The starting design was a 63-residue minibinder that laid four strands and a loop against a VOC domain-containing protein from Bacilli.

Target sequence: MKTPIVNRMNTIFVHVADLEKSAGWYCKLLGQKVTEPVENPVYNVKMNGATGLTLDAGPYGERERPQAGLYPLFNLHTEDIQEAYSWMESEDFAVDPEITRFDDFSFFNVKDPDGHIIMICTG

Starting binder sequence: HLRKLKTERKERFPNLNPDYYQDVVIDYYVDDDGNLWGDVVITYHRVDGSGEPEEFRFFRKLR

Structure prediction before any mutation:
Amino acid sequence: MKTPIVNRMNTIFVHVADLEKSAGWYCKLLGQKVTEPVENPVYNVKMNGATGLTLDAGPYGERERPQAGLYPLFNLHTEDIQEAYSWMESEDFAVDPEITRFDDFSFFNVKDPDGHIIMICTG
Amino acid sequence: HLRKLKTERKERFPNLNPDYYQDVVIDYYVDDDGNLWGDVVITYHRVDGSGEPEEFRFFRKLR
């Protein structure tokens, strides 16, 4: 059945309390330099695919901190789960205590500065 | 058309939130083009045994 909605995700919005801190965190995670200046309300993280990632602090920048969730908001890909885990651990990212490994899918979660859970996975 | 291949499970993995541990089950499927798909279910259990377990589930192409 055809709909007028195109099957494409345009942007993921992540609510953050401190835009500068979060921009630094996501840029470090993804191997990017922070594009100056970092000013409210938003920072657009560069992504290689069709779906954008926008950090949204709003006009004031000091929104209430969300409660830490259990569930990943989204996942990011790695070709080598052990290399990713070792690197993130060495850089003091707040990651799961160990990798969950399956034959064709492995993952671990990381917590961002606001407590958002991001899954790093293969597959 | 999807054909089920196998199920894998891992139990009692630690979560970065120390109040919880998690179980993970993957059901694997192959489509007509030979692509591999995973139906992934993560179940979160409180370590103190309180409350109901919570599920997070997603389905994706793996290879």

The binder's V24, I26, V40, I42, F58 and L62 covered a hydrophobic patch formed by the target's F102, F105, F107 and M119. Binder residues Y20, Y44, E54 and F56 met the target loop at L70, Y71 and P72. From the binder's own loop, L16 reached in among the target's V95, N109, V110, K111 and I117.

All structures described here, and all gains, losses and ties, are computational estimates rather than measurements. Each trial was compared with the baseline, meaning the best design up to that point.

## Trial 1: R60I

With R60I, the binder was predicted to rank above the starting design. On strand 4, arginine had made a hydrogen bond to the backbone of target G123. Isoleucine gave that up and packed against both G123 and F105, suggesting that extending the hydrophobic cover was worth more than the polar contact. R60I was carried forward into the baseline.

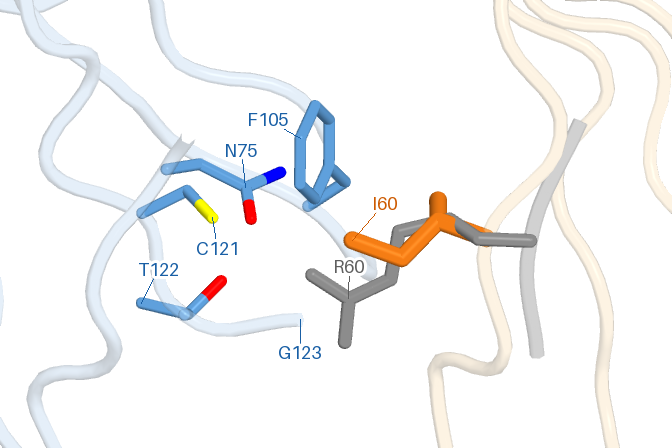
R60I is shown near target F105 and G123, with the old side chain in gray, the new one in orange and target residues in blue. Dashes in these pictures mark polar contacts in a single prediction; a bond that most other predictions lack is treated as absent in the text.

## Trial 2: L16P

With L16P included, the binder was expected to fall far short of the baseline. Proline touched target D96, N109, K111 and I117, but lost leucine's contacts with V95 and V110 and the backbone hydrogen bond to D96. Binder I42 also parted from target F107. Proline has a short reach, restricts the backbone and lacks an amide hydrogen, any of which could have unseated this loop.

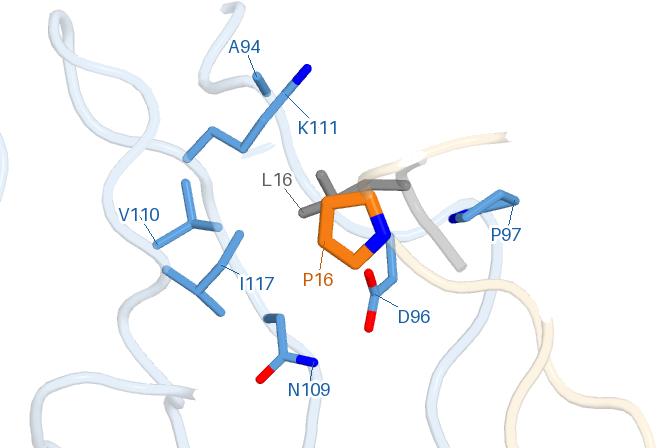
L16P is shown with target D96, N109, V110, K111 and I117.

## Trial 3: I42E

The predicted affinity of the I42E variant came out behind the baseline's. Both side chains rested against target F107 from strand 3, so the contact survived while its chemistry changed. A carboxylate beside a phenyl ring probably paid for shedding water without finding a polar partner in return.

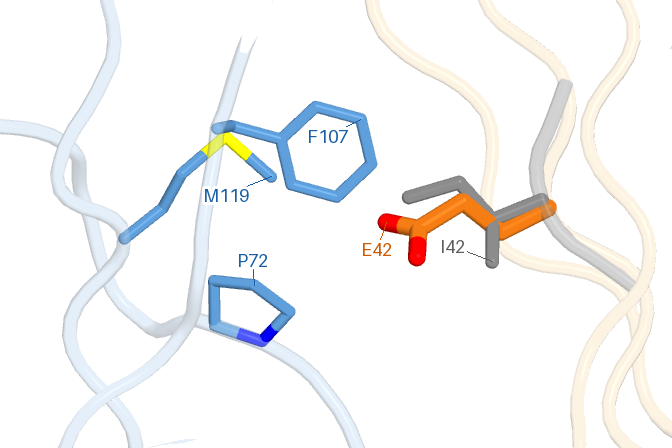
I42E is shown with target P72, F107 and M119.

## Trial 4: E55F

E55F left the binder level with the baseline in the predictions. Glutamate and phenylalanine alike only grazed target Y71, though binder L16 picked up a contact with target D96. Side chains alternate sides along a strand, and with binder E54 and F56 facing the target, position 55 probably pointed away.

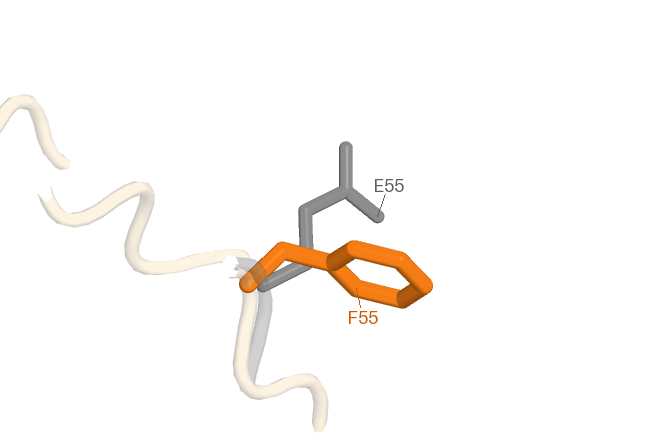
E55F is shown with no target residue near enough to draw.

## Trial 5: L62R

Carrying L62R, the binder was predicted to underperform the baseline by a wide margin. Leucine, near the end of strand 4, had leaned on target F105. Arginine instead hydrogen-bonded to the backbone of target D104 and touched G123, which lost its contact with binder I60. The new bond apparently could not repay the lost nonpolar packing.

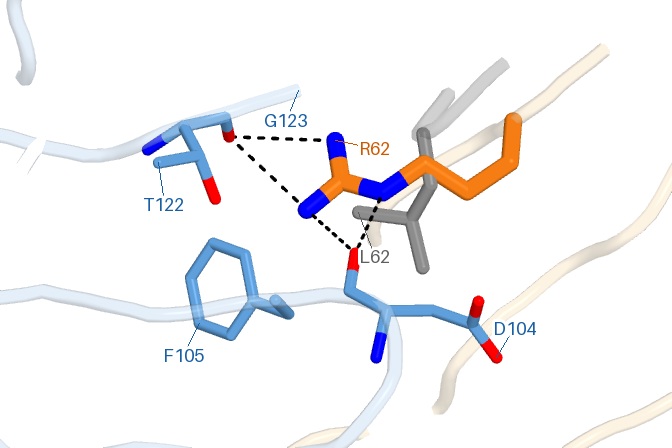
L62R is shown with target D104, F105 and G123.

## Trial 6: L62Y

Set against the baseline, the computed affinity of the L62Y variant came out far behind. Tyrosine kept the contact with target F105 and added D104, but other parts of the interface loosened. Binder E8 lost its hydrogen bond to the target's D103 backbone, while binder L36 and I60 left target D104 and G123, respectively. The larger ring may have fitted only by displacing its surroundings.

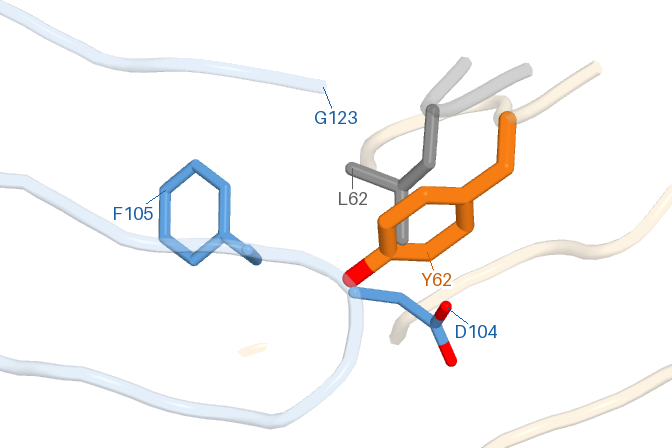
L62Y is shown beside target D104, F105 and G123.

## Trial 7: L16D

With L16D, the binder ranked far below the baseline in predicted binding. Aspartate formed a salt bridge with target K111, but all of leucine's packing disappeared, along with the backbone hydrogen bond to target D96. Together with the proline result, this suggested that the site depended on a nonpolar side chain long enough to fill it.

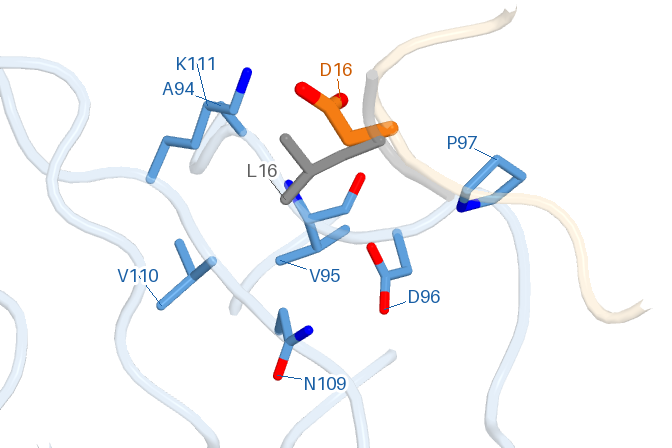
L16D is shown with target V95, D96, N109 and K111.

## Trial 8: N15W

Once N15W was included, the binder was expected to trail far behind the baseline. The loop asparagine had only brushed target D96 and P97, whereas tryptophan lay against target L70. Binder L16 and E54 also gained contacts, with target D96 and L70, respectively. These additions did not explain the decline, although accommodating a bulky indole may have strained the loop.

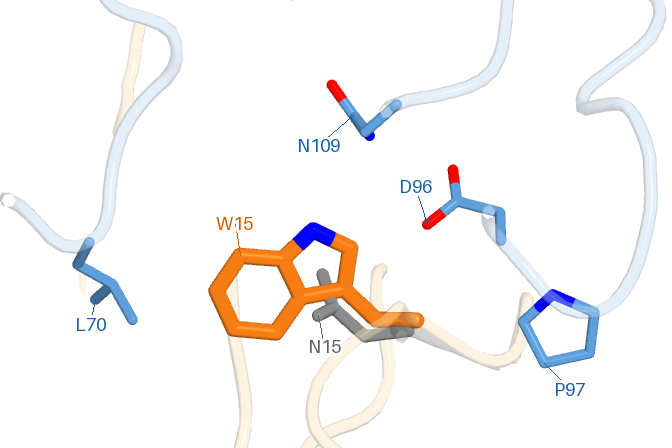
N15W is shown with target L70, D96 and P97.

## Trial 9: E8M

The modelled affinity of the E8M variant came out about even with the baseline's. Methionine preserved this strand 1 position's packing against target F102 and D103. It removed a negative charge close to D103, but also the hydrogen bond to that residue's backbone. Binder Y28 now touched D103 and bonded to its backbone, while binder I60 lost target G123. The gains and losses plausibly cancelled.

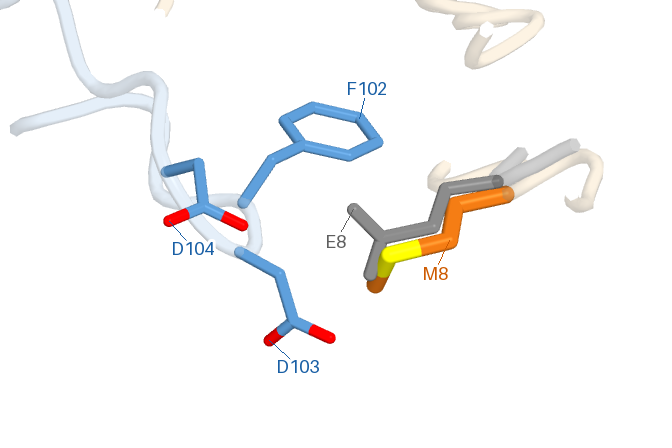
E8M is shown with target F102, D103 and D104.

## Trial 10: L36Y

With L36Y, the binder was predicted to rank alongside the baseline. Leucine on strand 3 had touched target D104, while tyrosine found no lasting contact with the target. That particular contact therefore seemed to contribute little.

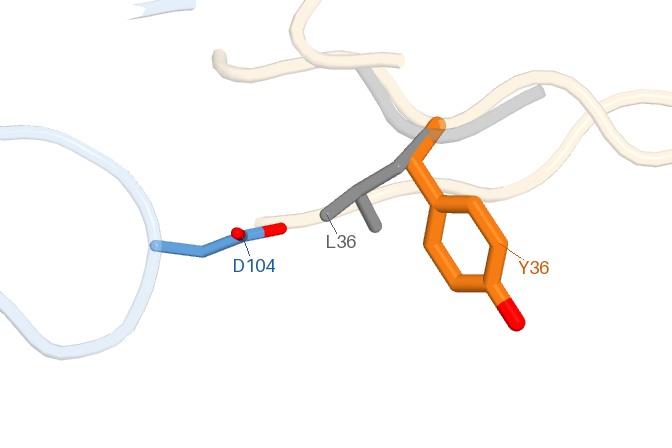
L36Y is shown with target D104.

## Trial 11: L62N

A binder containing L62N was expected to perform far worse than the baseline. Like arginine, asparagine exchanged packing on target F105 for a hydrogen bond to the D104 backbone. All three replacements at position 62 also separated binder I60 from target G123, suggesting that leucine's shape and nonpolar character helped seat the end of the strand.

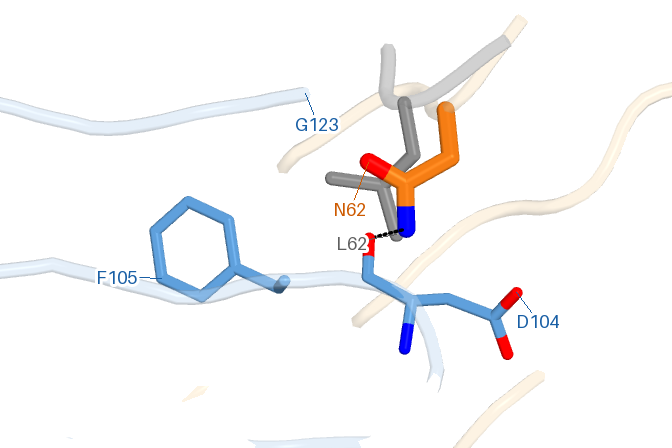
L62N is shown near target D104, F105 and G123.

## Trial 12: Y44H

The predicted affinity of the Y44H variant fell far behind the baseline's. Histidine on strand 3 touched target L70 and Y71 just as tyrosine had, so the contacts alone gave no explanation. Its smaller, more polar ring may have covered these largely hydrophobic side chains less well.

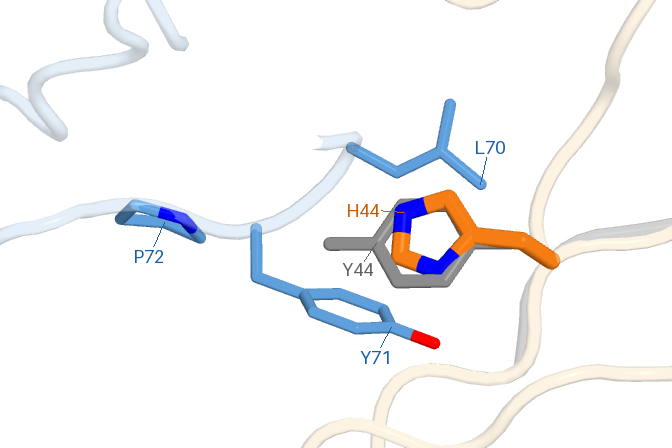
Y44H is shown with target L70, Y71 and P72.

## Trial 13: F56W

F56W placed the binder about level with the baseline in computed binding. Both rings lay against target Y71 and P72 from strand 4. Aromatic faces generally pair well with tyrosine and proline, and this site seemed to have room for a larger ring without rewarding it.

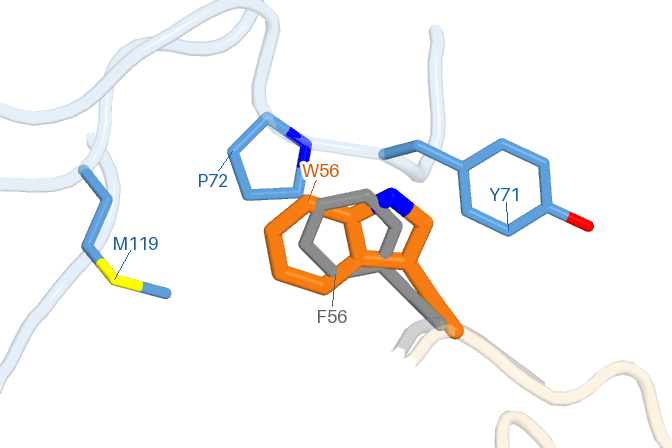
F56W is shown with target Y71, P72 and M119.

## Trial 14: Y44F

With Y44F in place, the binder was predicted to track the baseline closely. Phenylalanine retained the packing against target L70 and Y71. Read beside Y44H, this suggested that the six-membered hydrophobic ring mattered and the hydroxyl was dispensable.

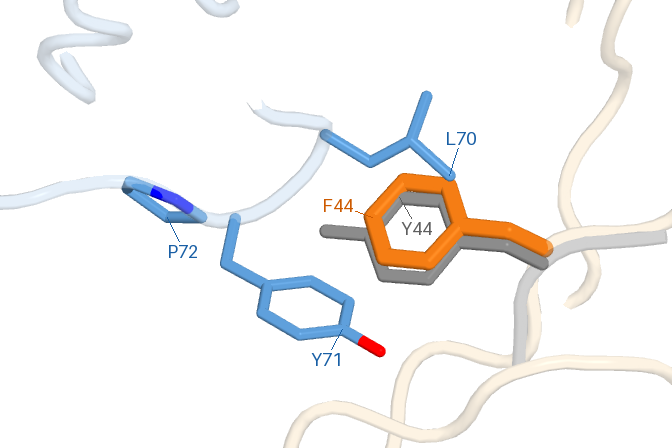
Y44F is shown beside target L70, Y71 and P72.

## Trial 15: F13V

The computed affinity of the F13V variant came out ahead of the baseline's. In the binder's loop, phenylalanine had rested on target T100, whereas valine only skimmed E98 and T100. The contacts did not account for the gain, though a smaller side chain may have let the loop settle more easily. F13V joined R60I in the baseline.

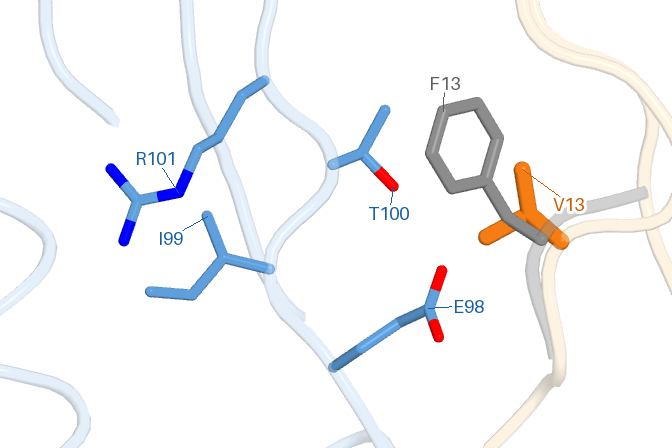
F13V is shown with target E98, I99, T100 and R101.

## Trial 16: N15I

With N15I, the binder was predicted to rank alongside the new baseline. Isoleucine, like asparagine, made only glancing contact with target D96 and P97. Elsewhere, binder V13 gained packing against target E98, binder Q22 hydrogen-bonded to target T100, and binder L16 traded target I117 for A94. These shifts brought no evident net benefit, and the substitution was not kept.

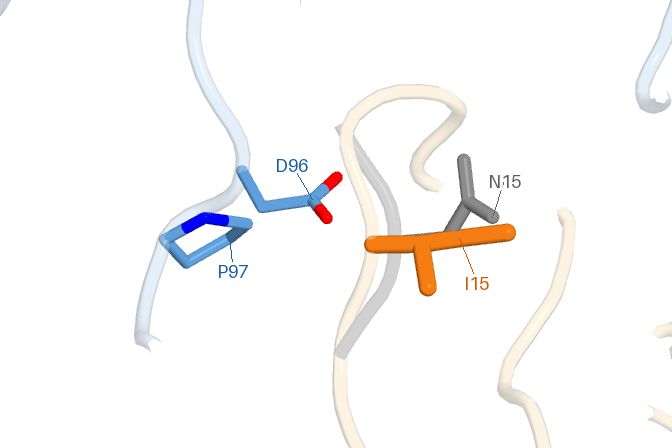
N15I is shown with target D96 and P97.

## The final design

The best design carried F13V/R60I. It ranked far above the starting design in predicted binding, and its interface was modelled with confidence.

Final binder sequence: HLRKLKTERKERVPNLNPDYYQDVVIDYYVDDDGNLWGDVVITYHRVDGSGEPEEFRFFIKLR

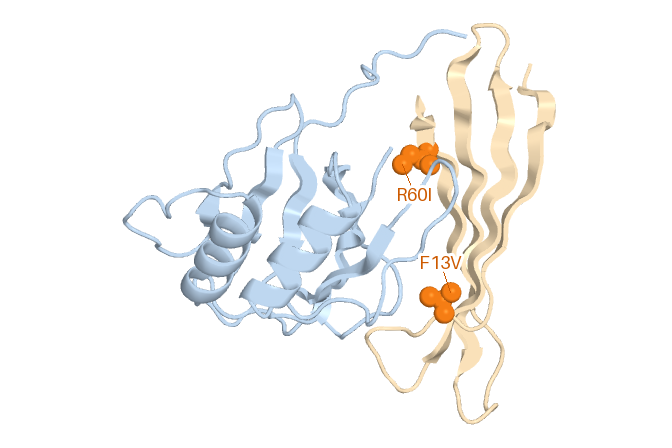
The whole final complex is shown with the target in pale blue, the binder in pale orange and the F13V/R60I side chains as orange spheres.

## What this target wants from a binder

The predictions favored well-fitted nonpolar side chains in three regions. Over the target's F102, F105 and F107, they preferred isoleucine at binder positions 42 and 60 and leucine at 62. Binder V24, I26, V40 and F58 completed that cover but were never varied. At the target's L70, Y71 and P72, they favored tyrosine or phenylalanine at binder position 44 and accepted phenylalanine or tryptophan at 56. In the binder's loop, they favored leucine at 16, reaching target V95 and I117 while its backbone bonded to D96, and valine over phenylalanine at 13.

Binder positions 8, 36 and 55 tolerated the substitutions tried, and position 15 accepted isoleucine. The predictions argued against proline at 16, histidine at 44, and the large rings of tryptophan at 15 and tyrosine at 62. They also disfavored charged or polar replacements at 16, 42 and 62, even where these offered a new salt bridge or hydrogen bond.